# Side-chain changes in a nanobody against a Microlunatus Hpt domain protein

Target, an Hpt domain-containing protein from Microlunatus: MGEHDAMMARFVHDYLELLDHRVSSIRHHLDQRNFMTAHVALLSLESTSVMVGAEELASAAGRLREAVEEGERDEVDDLMADVAGEAERTREQLGEGGTAPRADQPEP

Starting nanobody (VHH): DVQLQESGGGLVQAGGSLRLSCAASGSISDLLVAGWWRQAPGKEREFVARIFRDGSTSLADSVKGRFTISIDSAENTLALQMNRLKPEDTAVYYCFAVGDDDYWGQGTQVTVSS

Structure prediction before any mutation:
Amino acid sequence: MGEHDAMMARFVHDYLELLDHRVSSIRHHLDQRNFMTAHVALLSLESTSVMVGAEELASAAGRLREAVEEGERDEVDDLMADVAGEAERTREQLGEGGTAPRADQPEP
Amino acid sequence: DVQLQESGGGLVQAGGSLRLSCAASGSISDLLVAGWWRQAPGKEREFVARIFRDGSTSLADSVKGRFTISIDSAENTLALQMNRLKPEDTAVYYCFAVGDDDYWGQGTQVTVSS
């Protein structure tokens, strides 16, 4: 495995290890009406999802981030559910691609 | 370790201009996105503007056409140019950045008198 491929595999592994925590943290901050902190967490999730090629999760995070930016409180719950659903699919897709999902992690 | 510090706030007459700066202790060019939120007295914090590393920007509808966000890589600062200020722009302005970690500034007061 080349040096670039090894770095990417480690990045994807670390991304997946943190994914459930990141999604749970965003949900928690939104529930607490801590929109400023949720916004920053969403920007981080969106950006790292692009870097690992998780395009659907990046898109879902972007839509929720936009709703937060626009102050659209009514859409937050549905968009958060979209983020959670895409995160589950991303874990399955990247796990199949050479980084298995951690079997002992709780689901969101 | 990146730290953020806002400056440039103050008192200004309606119709005037201010330029807020947010200085980063680390390299700002390594950040993925940076921007500003604000909080007026007795109100929820609201988004103001953000800029991605690729230069794409977004501004809240309430400030479009009046505010401009930019990054000065040479000075290692994030800037918010605020023109045609209105009393409703009165708030504490917080800069933020996202990179290896998430970073927040301490806030700077902007007061716009009528």
């Amino acid at each position: 495995m080349g040096e670039h491929d090894a770095m990417m595999a480690r990045f994807v592994h670390d991304y997946l290890e943190l994914l459930d925590h990141r999604v749970s943290s965003i949900r928690h901050h939104l529930d607490q009406r801590n929109f400023m902190t949720a916004h920053v967490a969403l920007l981080s999730l969106e950006s790292t999802s692009v870097m690992v090629g998780a395009e659907e999760l990046a898109s879902a995070a972007g839509r929720l981030r936009e709703a937060v930016e626009e102050g659209e409180r009514d859409e937050v719950d549905d968009l958060m559910a979209d983020v959670a659903g895409e995160a589950e699919r991303t874990r399955e897709q990247l796990g199949e691609g050479g980084t298995a999902p951690r079997a002992d992690q709780p689901e969101p | 370790d990146v730290q953020l510090q806002e400056s440039g706030g103050g008192l200004v007459q309606a119709g005037g201009s201010l330029r807020l700066s947010c200085a980063a202790s680390g390299s700002i060019s390594d950040l993925l996105v940076a921007g500003w939120w604000r909080q007026a007295p007795g109100k929820e914090r609201e988004f103001v503007a953000r800029i991605f590393r690729d230069g794409s920007t977004s501004l809240a509808d309430s400030v479009k056409g009046r505010f401009t966000i930019s990054i000065d890589s040479a000075e290692n600062t994030l800037a918010l140019q605020m023109n045609r200020l209105k009393p409703e722009d009165t708030a504490v302005y917080y800069c933020f950045a996202v990179g290896d970690d998430d970073y927040w500034g301490q806030g700077t007061q902007v007061t716009v008198s009528s």

The site was a mostly helical face of the target, running from Phe35 to Ser47 and taking in Arg65, Val68, Glu69 and Arg73, plus the loop residue Arg33. The nanobody met it with its CDRs and several framework side chains. Numbering is sequential along each chain and follows no antibody scheme.

All structures and effects on binding here were computed, with none measured in a laboratory. Each step made one change to the nanobody and was compared with the parent, meaning the best design up to that point.

## Step 1: V98P

The predicted binding call for V98P was a loss. Val98 in CDR3 had rested against the target's Ser44, and with proline the complex had no reliable pose. Proline restricts the backbone and removes its amide hydrogen, which may have disturbed the loop.

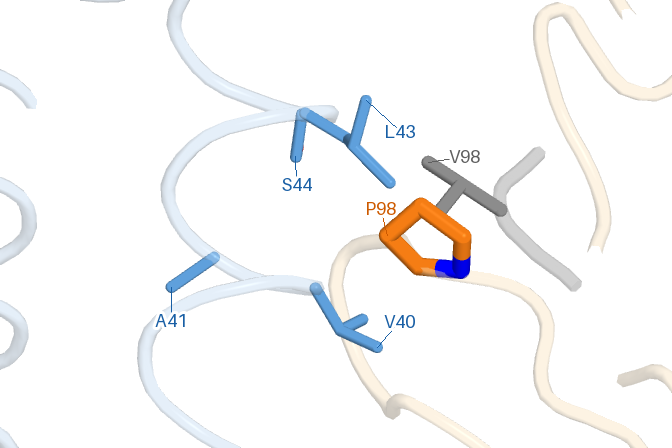
V98P overlaid on the parent's pose near target Val40, Leu43 and Ser44, with the old side chain gray, the new one orange and target residues blue. Each close-up shows one of several predicted models, with close polar atoms joined by dashes; a bond that most other predictions lack is treated as absent in the text.

## Step 2: F96G

F96G was predicted to be unfavorable for binding. Phe96, at the base of CDR3, lay against the target's His39, Val40 and Leu43. The glycine variant could not be placed with confidence, plausibly because removing the ring left that largely nonpolar patch uncovered.

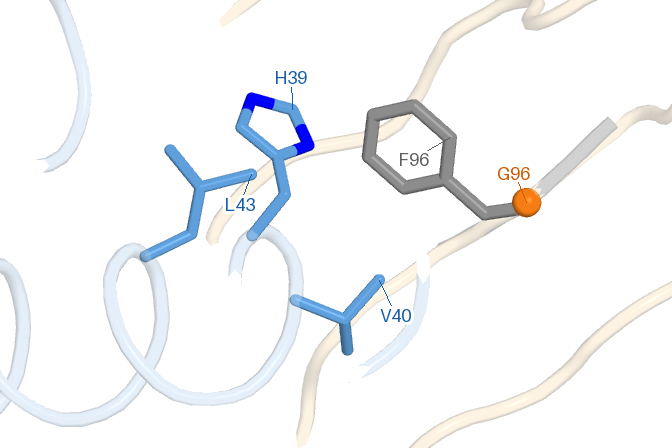
F96G overlaid on the parent's pose, with target His39, Val40 and Leu43.

## Step 3: F96L

For F96L, the predicted outcome was a loss of affinity. Leucine kept the position hydrophobic, yet gave no dependable pose. A branched side chain probably could not cover the target's His39, Val40 and Leu43 as the flat ring did.

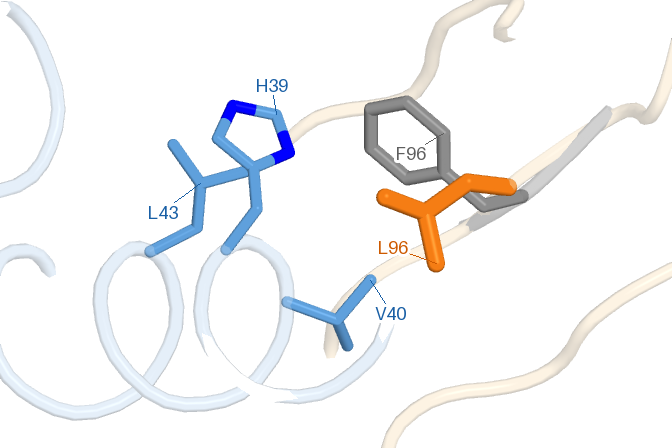
F96L laid onto the parent's pose beside target His39, Val40 and Leu43.

## Step 4: R50L

The computed call for R50L was a loss. Arg50 in CDR2 formed a salt bridge with the target's Glu69 while sitting close to the like-charged Arg65. Leucine could offer neither attraction nor repulsion, and the pose became uncertain, suggesting that the bridge was worth more than the repulsion cost.

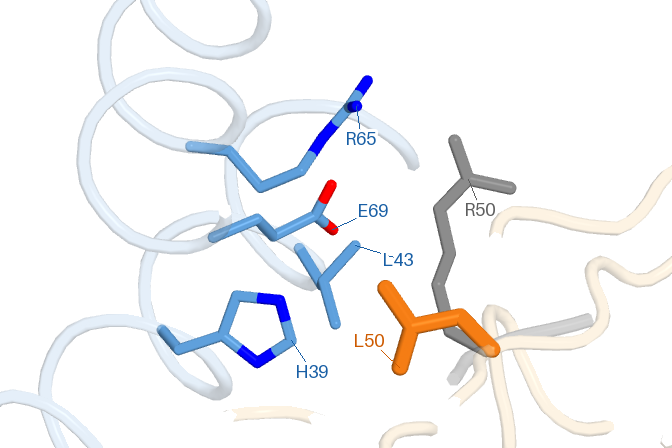
R50L overlaid on the parent's pose, with target His39, Leu43, Arg65 and Glu69.

## Step 5: D102A

D102A was favorable for predicted binding and was carried forward. Asp102 in CDR3 had leaned on the target's Val40, and alanine kept that contact. The likely benefit was that a methyl group, unlike a carboxylate, pays little to shed water against a hydrophobic neighbor.

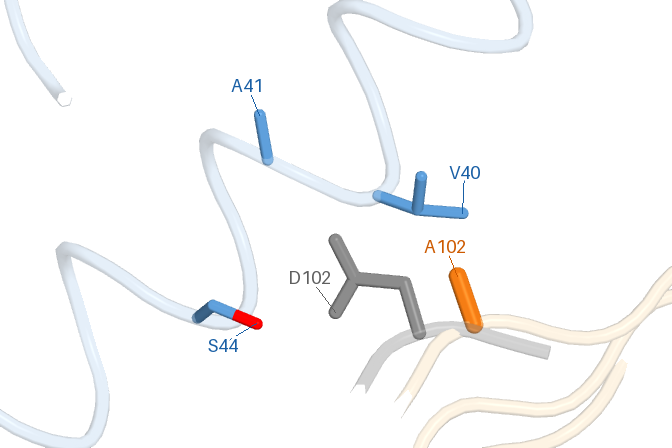
D102A beside target Val40, Ala41 and Ser44.

## Step 6: F96Y

For F96Y, the predicted outcome was a large loss of affinity. Tyrosine preserved the ring that had met the target's His39, Val40 and Leu43, but no convincing pose emerged. The added hydroxyl may have lacked room or a hydrogen-bond partner.

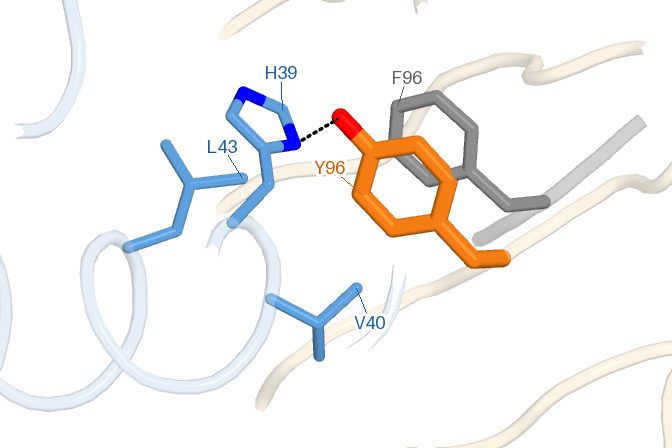
F96Y with target His39, Val40 and Leu43.

## Step 7: L31F

The predicted call for L31F was essentially no change, so the parent kept Leu31. Neither side chain at this CDR1 position touched the target consistently, which presumably left the larger ring nothing to contribute.

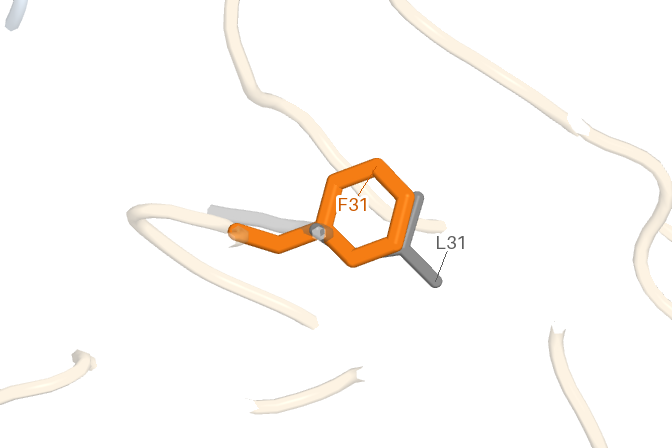
L31F, with no target residue near enough to be drawn.

## Step 8: V33L

V33L was strongly unfavorable for modelled binding. Val33 in CDR1 sat against the target's Leu43, and the leucine variant had no trustworthy pose. Both side chains are hydrophobic, so the problem was more likely the extra length or the loss of valine's compact, beta-branched shape.

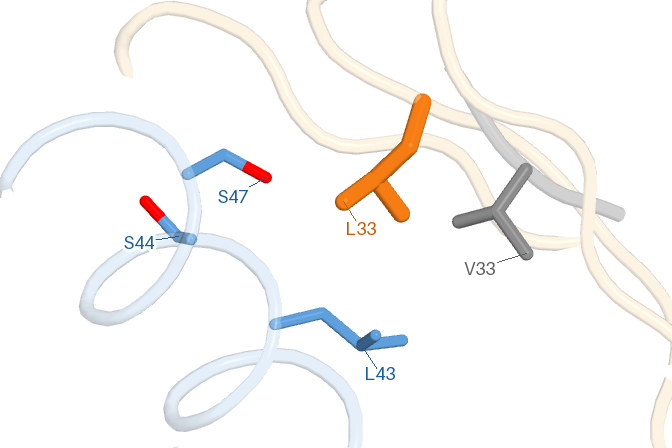
V33L near target Leu43, Ser44 and Ser47.

## Step 9: V33R

For V33R, the predicted outcome was a large drop in affinity. A long, charged side chain replaced the valine touching the target's Leu43, and the placement was again uncertain. Together with V33L, this suggested a tight space with little room beyond a valine.

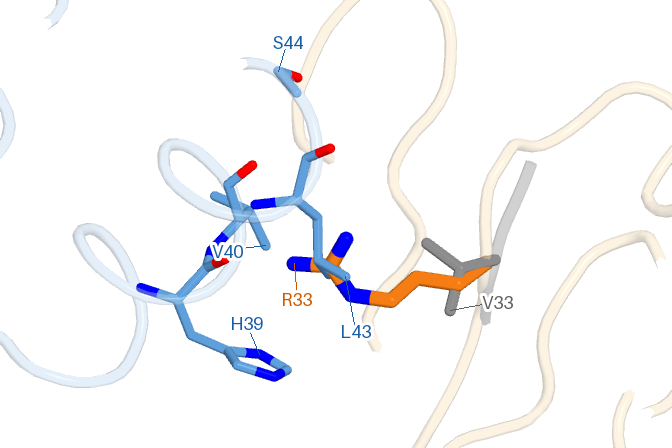
V33R laid onto the parent's pose near target His39, Val40, Leu43 and Ser44.

## Step 10: F96L

The computed call for F96L, now on the parent carrying Ala102, was a large loss. As before, exchanging the ring over the target's His39, Val40 and Leu43 left no reliable pose. The alanine had not made leucine an acceptable substitute.

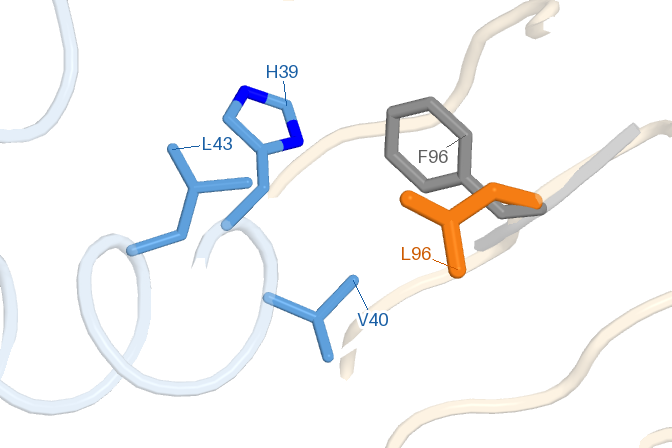
F96L overlaid on the Ala102 parent's pose, with target His39, Val40 and Leu43.

## Step 11: F52L

F52L was predicted to be unfavorable for binding. Phe52 in CDR2 had touched the target's Leu43, whereas leucine made no lasting contact with the target. The reach and breadth of an aromatic ring seemed necessary to span the gap.

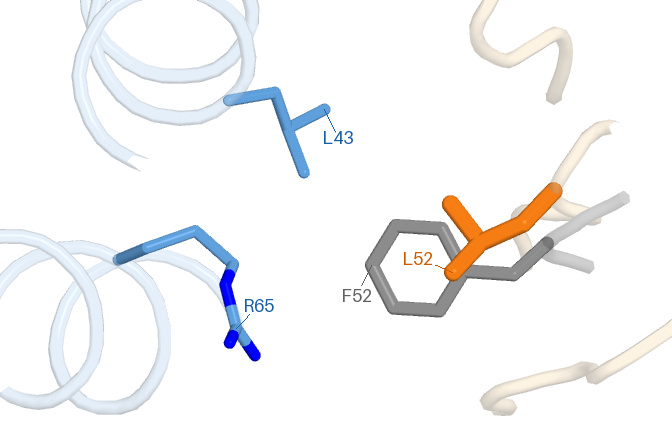
F52L with target Leu43 and Arg65.

## Step 12: L32F

For L32F, the predicted outcome was a gain of affinity, and Phe32 joined Ala102 in the parent. Leu32 in CDR1 had only grazed the target's Ser47, while phenylalanine settled against it. The larger ring probably filled space that leucine had left open.

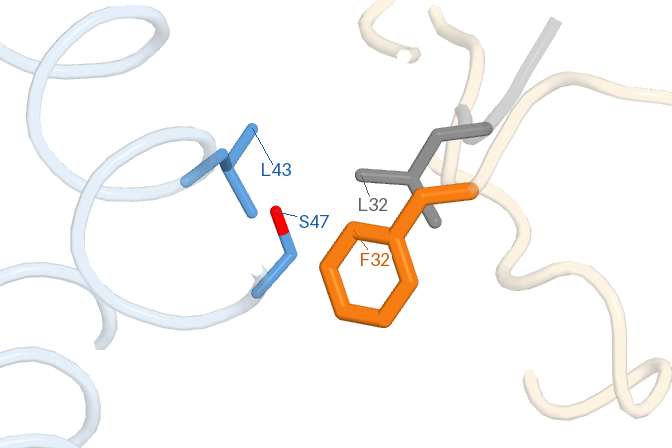
L32F beside target Leu43 and Ser47.

## Step 13: F96P

The predicted call for F96P was a large loss. Proline touched the target's Met36 and Val40 but gave up His39 and Leu43. The nanobody's Trp37 also lost its hydrogen bond to target His39, and its Tyr94 came away from target Met36. Phe96 therefore appeared to support the neighboring framework contacts as well as its own.

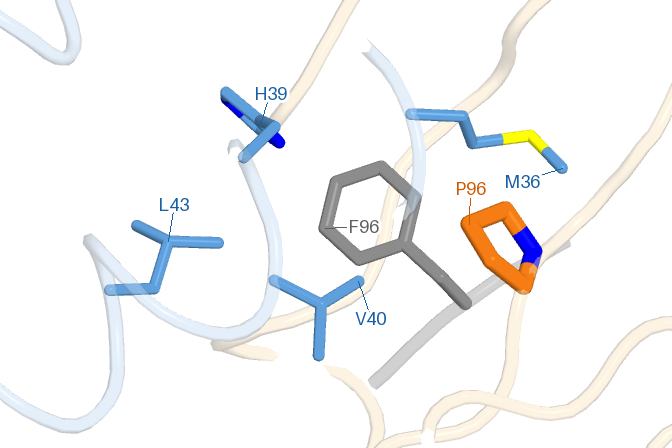
F96P with target Met36, His39, Val40 and Leu43.

## Step 14: F32W

F32W was about neutral for predicted binding, and Phe32 stayed. Tryptophan kept the contact with the target's Ser47, added a hydrogen bond to it and reached Leu43. These additions do not explain the flat result, although a new hydrogen bond often just replaces one made with water.

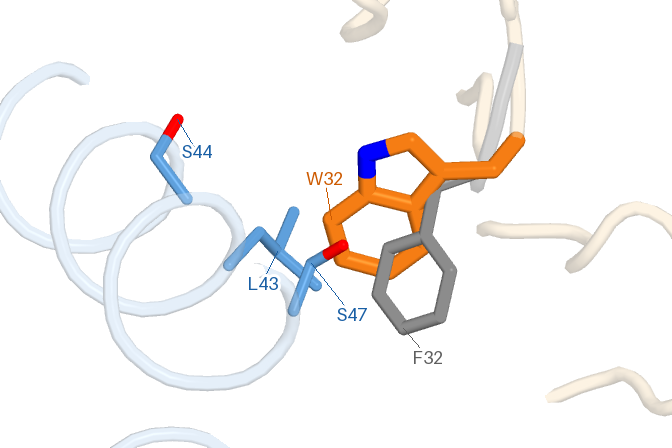
F32W near target Leu43, Ser44 and Ser47.

## Step 15: F52Y

For F52Y, the predicted outcome was a large gain of affinity, and Tyr52 was carried forward. In this parent, Phe52 touched the target's Leu43 and Arg65, while tyrosine kept only Leu43. Elsewhere, the nanobody's Phe32 gained contact with target Leu43, its Arg50 packed against target Glu69, and its Val98 left target Ser44.

No hydrogen bond from the new hydroxyl was seen, so the contacts do not fully account for the gain. A slightly reseated interface, or a more polar ring tip near charged target residues, may have helped.

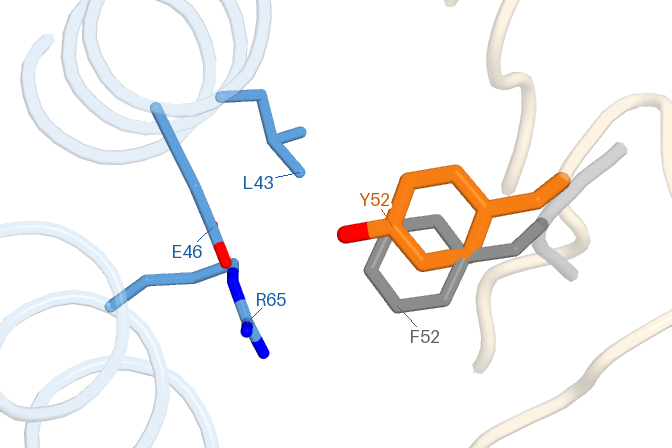
F52Y with target Leu43, Glu46 and Arg65.

## Step 16: A102F

The computed call for A102F was a large loss. Alanine had fitted against the target's Val40, but phenylalanine gave no dependable pose. Read alongside D102A, this suggested that the position needed to be small as well as nonpolar.

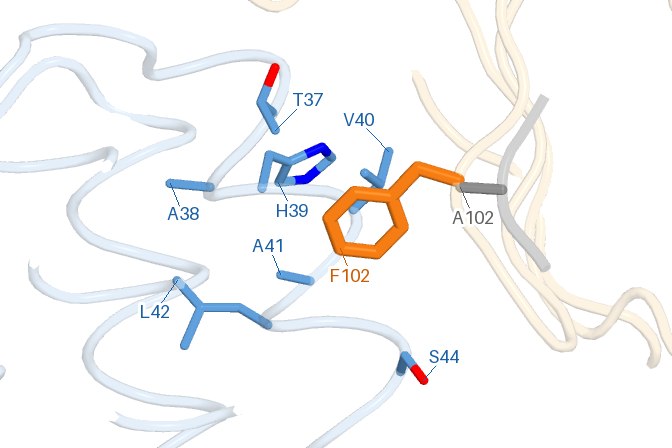
A102F overlaid on the parent's pose near target Thr37, Val40, Ala41 and Ser44.

## Step 17: F96D

F96D was strongly unfavorable for predicted binding, and the pose was uncertain. Aspartate removed the ring from the target's His39, Val40 and Leu43 and brought a charge to a mostly nonpolar patch. Like the other replacements here, it probably could not reproduce phenylalanine's fit.

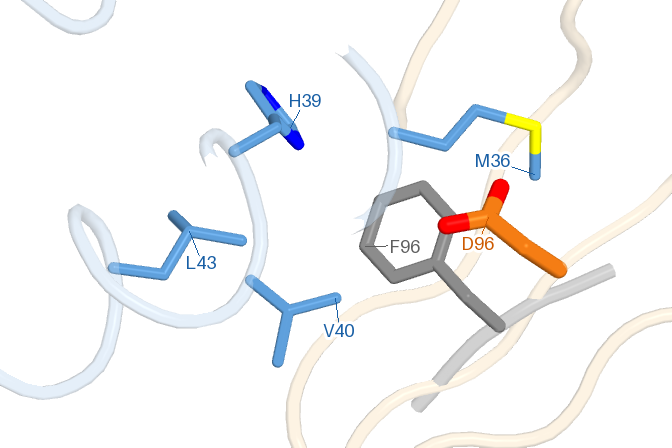
F96D with target Met36, His39, Val40 and Leu43.

## The final design

The best design overall combined L32F, F52Y and D102A. Its predicted binding was far better than that of the starting nanobody, and its interface was modelled with confidence.

Final sequence: DVQLQESGGGLVQAGGSLRLSCAASGSISDLFVAGWWRQAPGKEREFVARIYRDGSTSLADSVKGRFTISIDSAENTLALQMNRLKPEDTAVYYCFAVGDDAYWGQGTQVTVSS

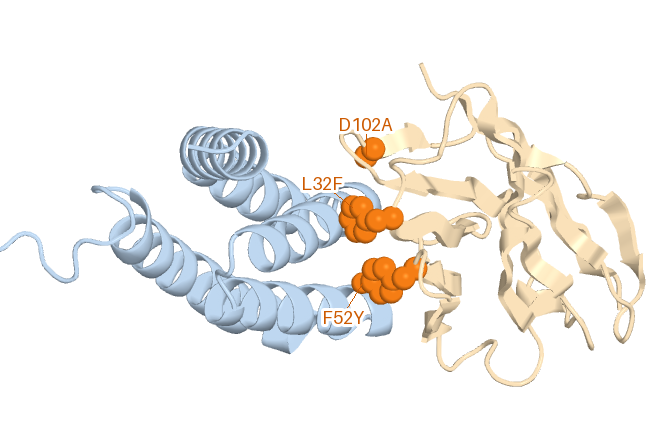
The final complex, with the target pale blue, the nanobody pale orange and the side chains that differ from the start shown as orange spheres.

## What this target wants from a binder

The predictions favored close, mostly hydrophobic coverage of the target's Met36, His39, Val40 and Leu43. The nanobody's Phe96 was central, and every replacement tried there fared worse. Target Leu43 was also met by a compact valine at binder position 33 and by aromatic rings at 32 and 52. Tyrosine was preferred at 52, while phenylalanine was enough at 32, where it also covered target Ser47. Against target Val40, a small nonpolar residue suited position 102, and Val98 ended up there too.

The nanobody's Arg50 was worth keeping for its salt bridge to target Glu69, despite the nearby Arg65. Several framework contacts were present in both the starting and final models, though none was tested directly. Trp37 hydrogen-bonded to target His39, Phe47 lay on His39 and Glu69, and Glu44 paired with target Arg33. The nanobody's Arg45, Tyr94 and Trp104 covered target Met36.

The predictions argued against longer side chains at binder position 33, bulk or negative charge at 102, proline at 98, and leucine at 50 or 52. Enlarging position 31, which had no steady contact with the target, brought no predicted benefit.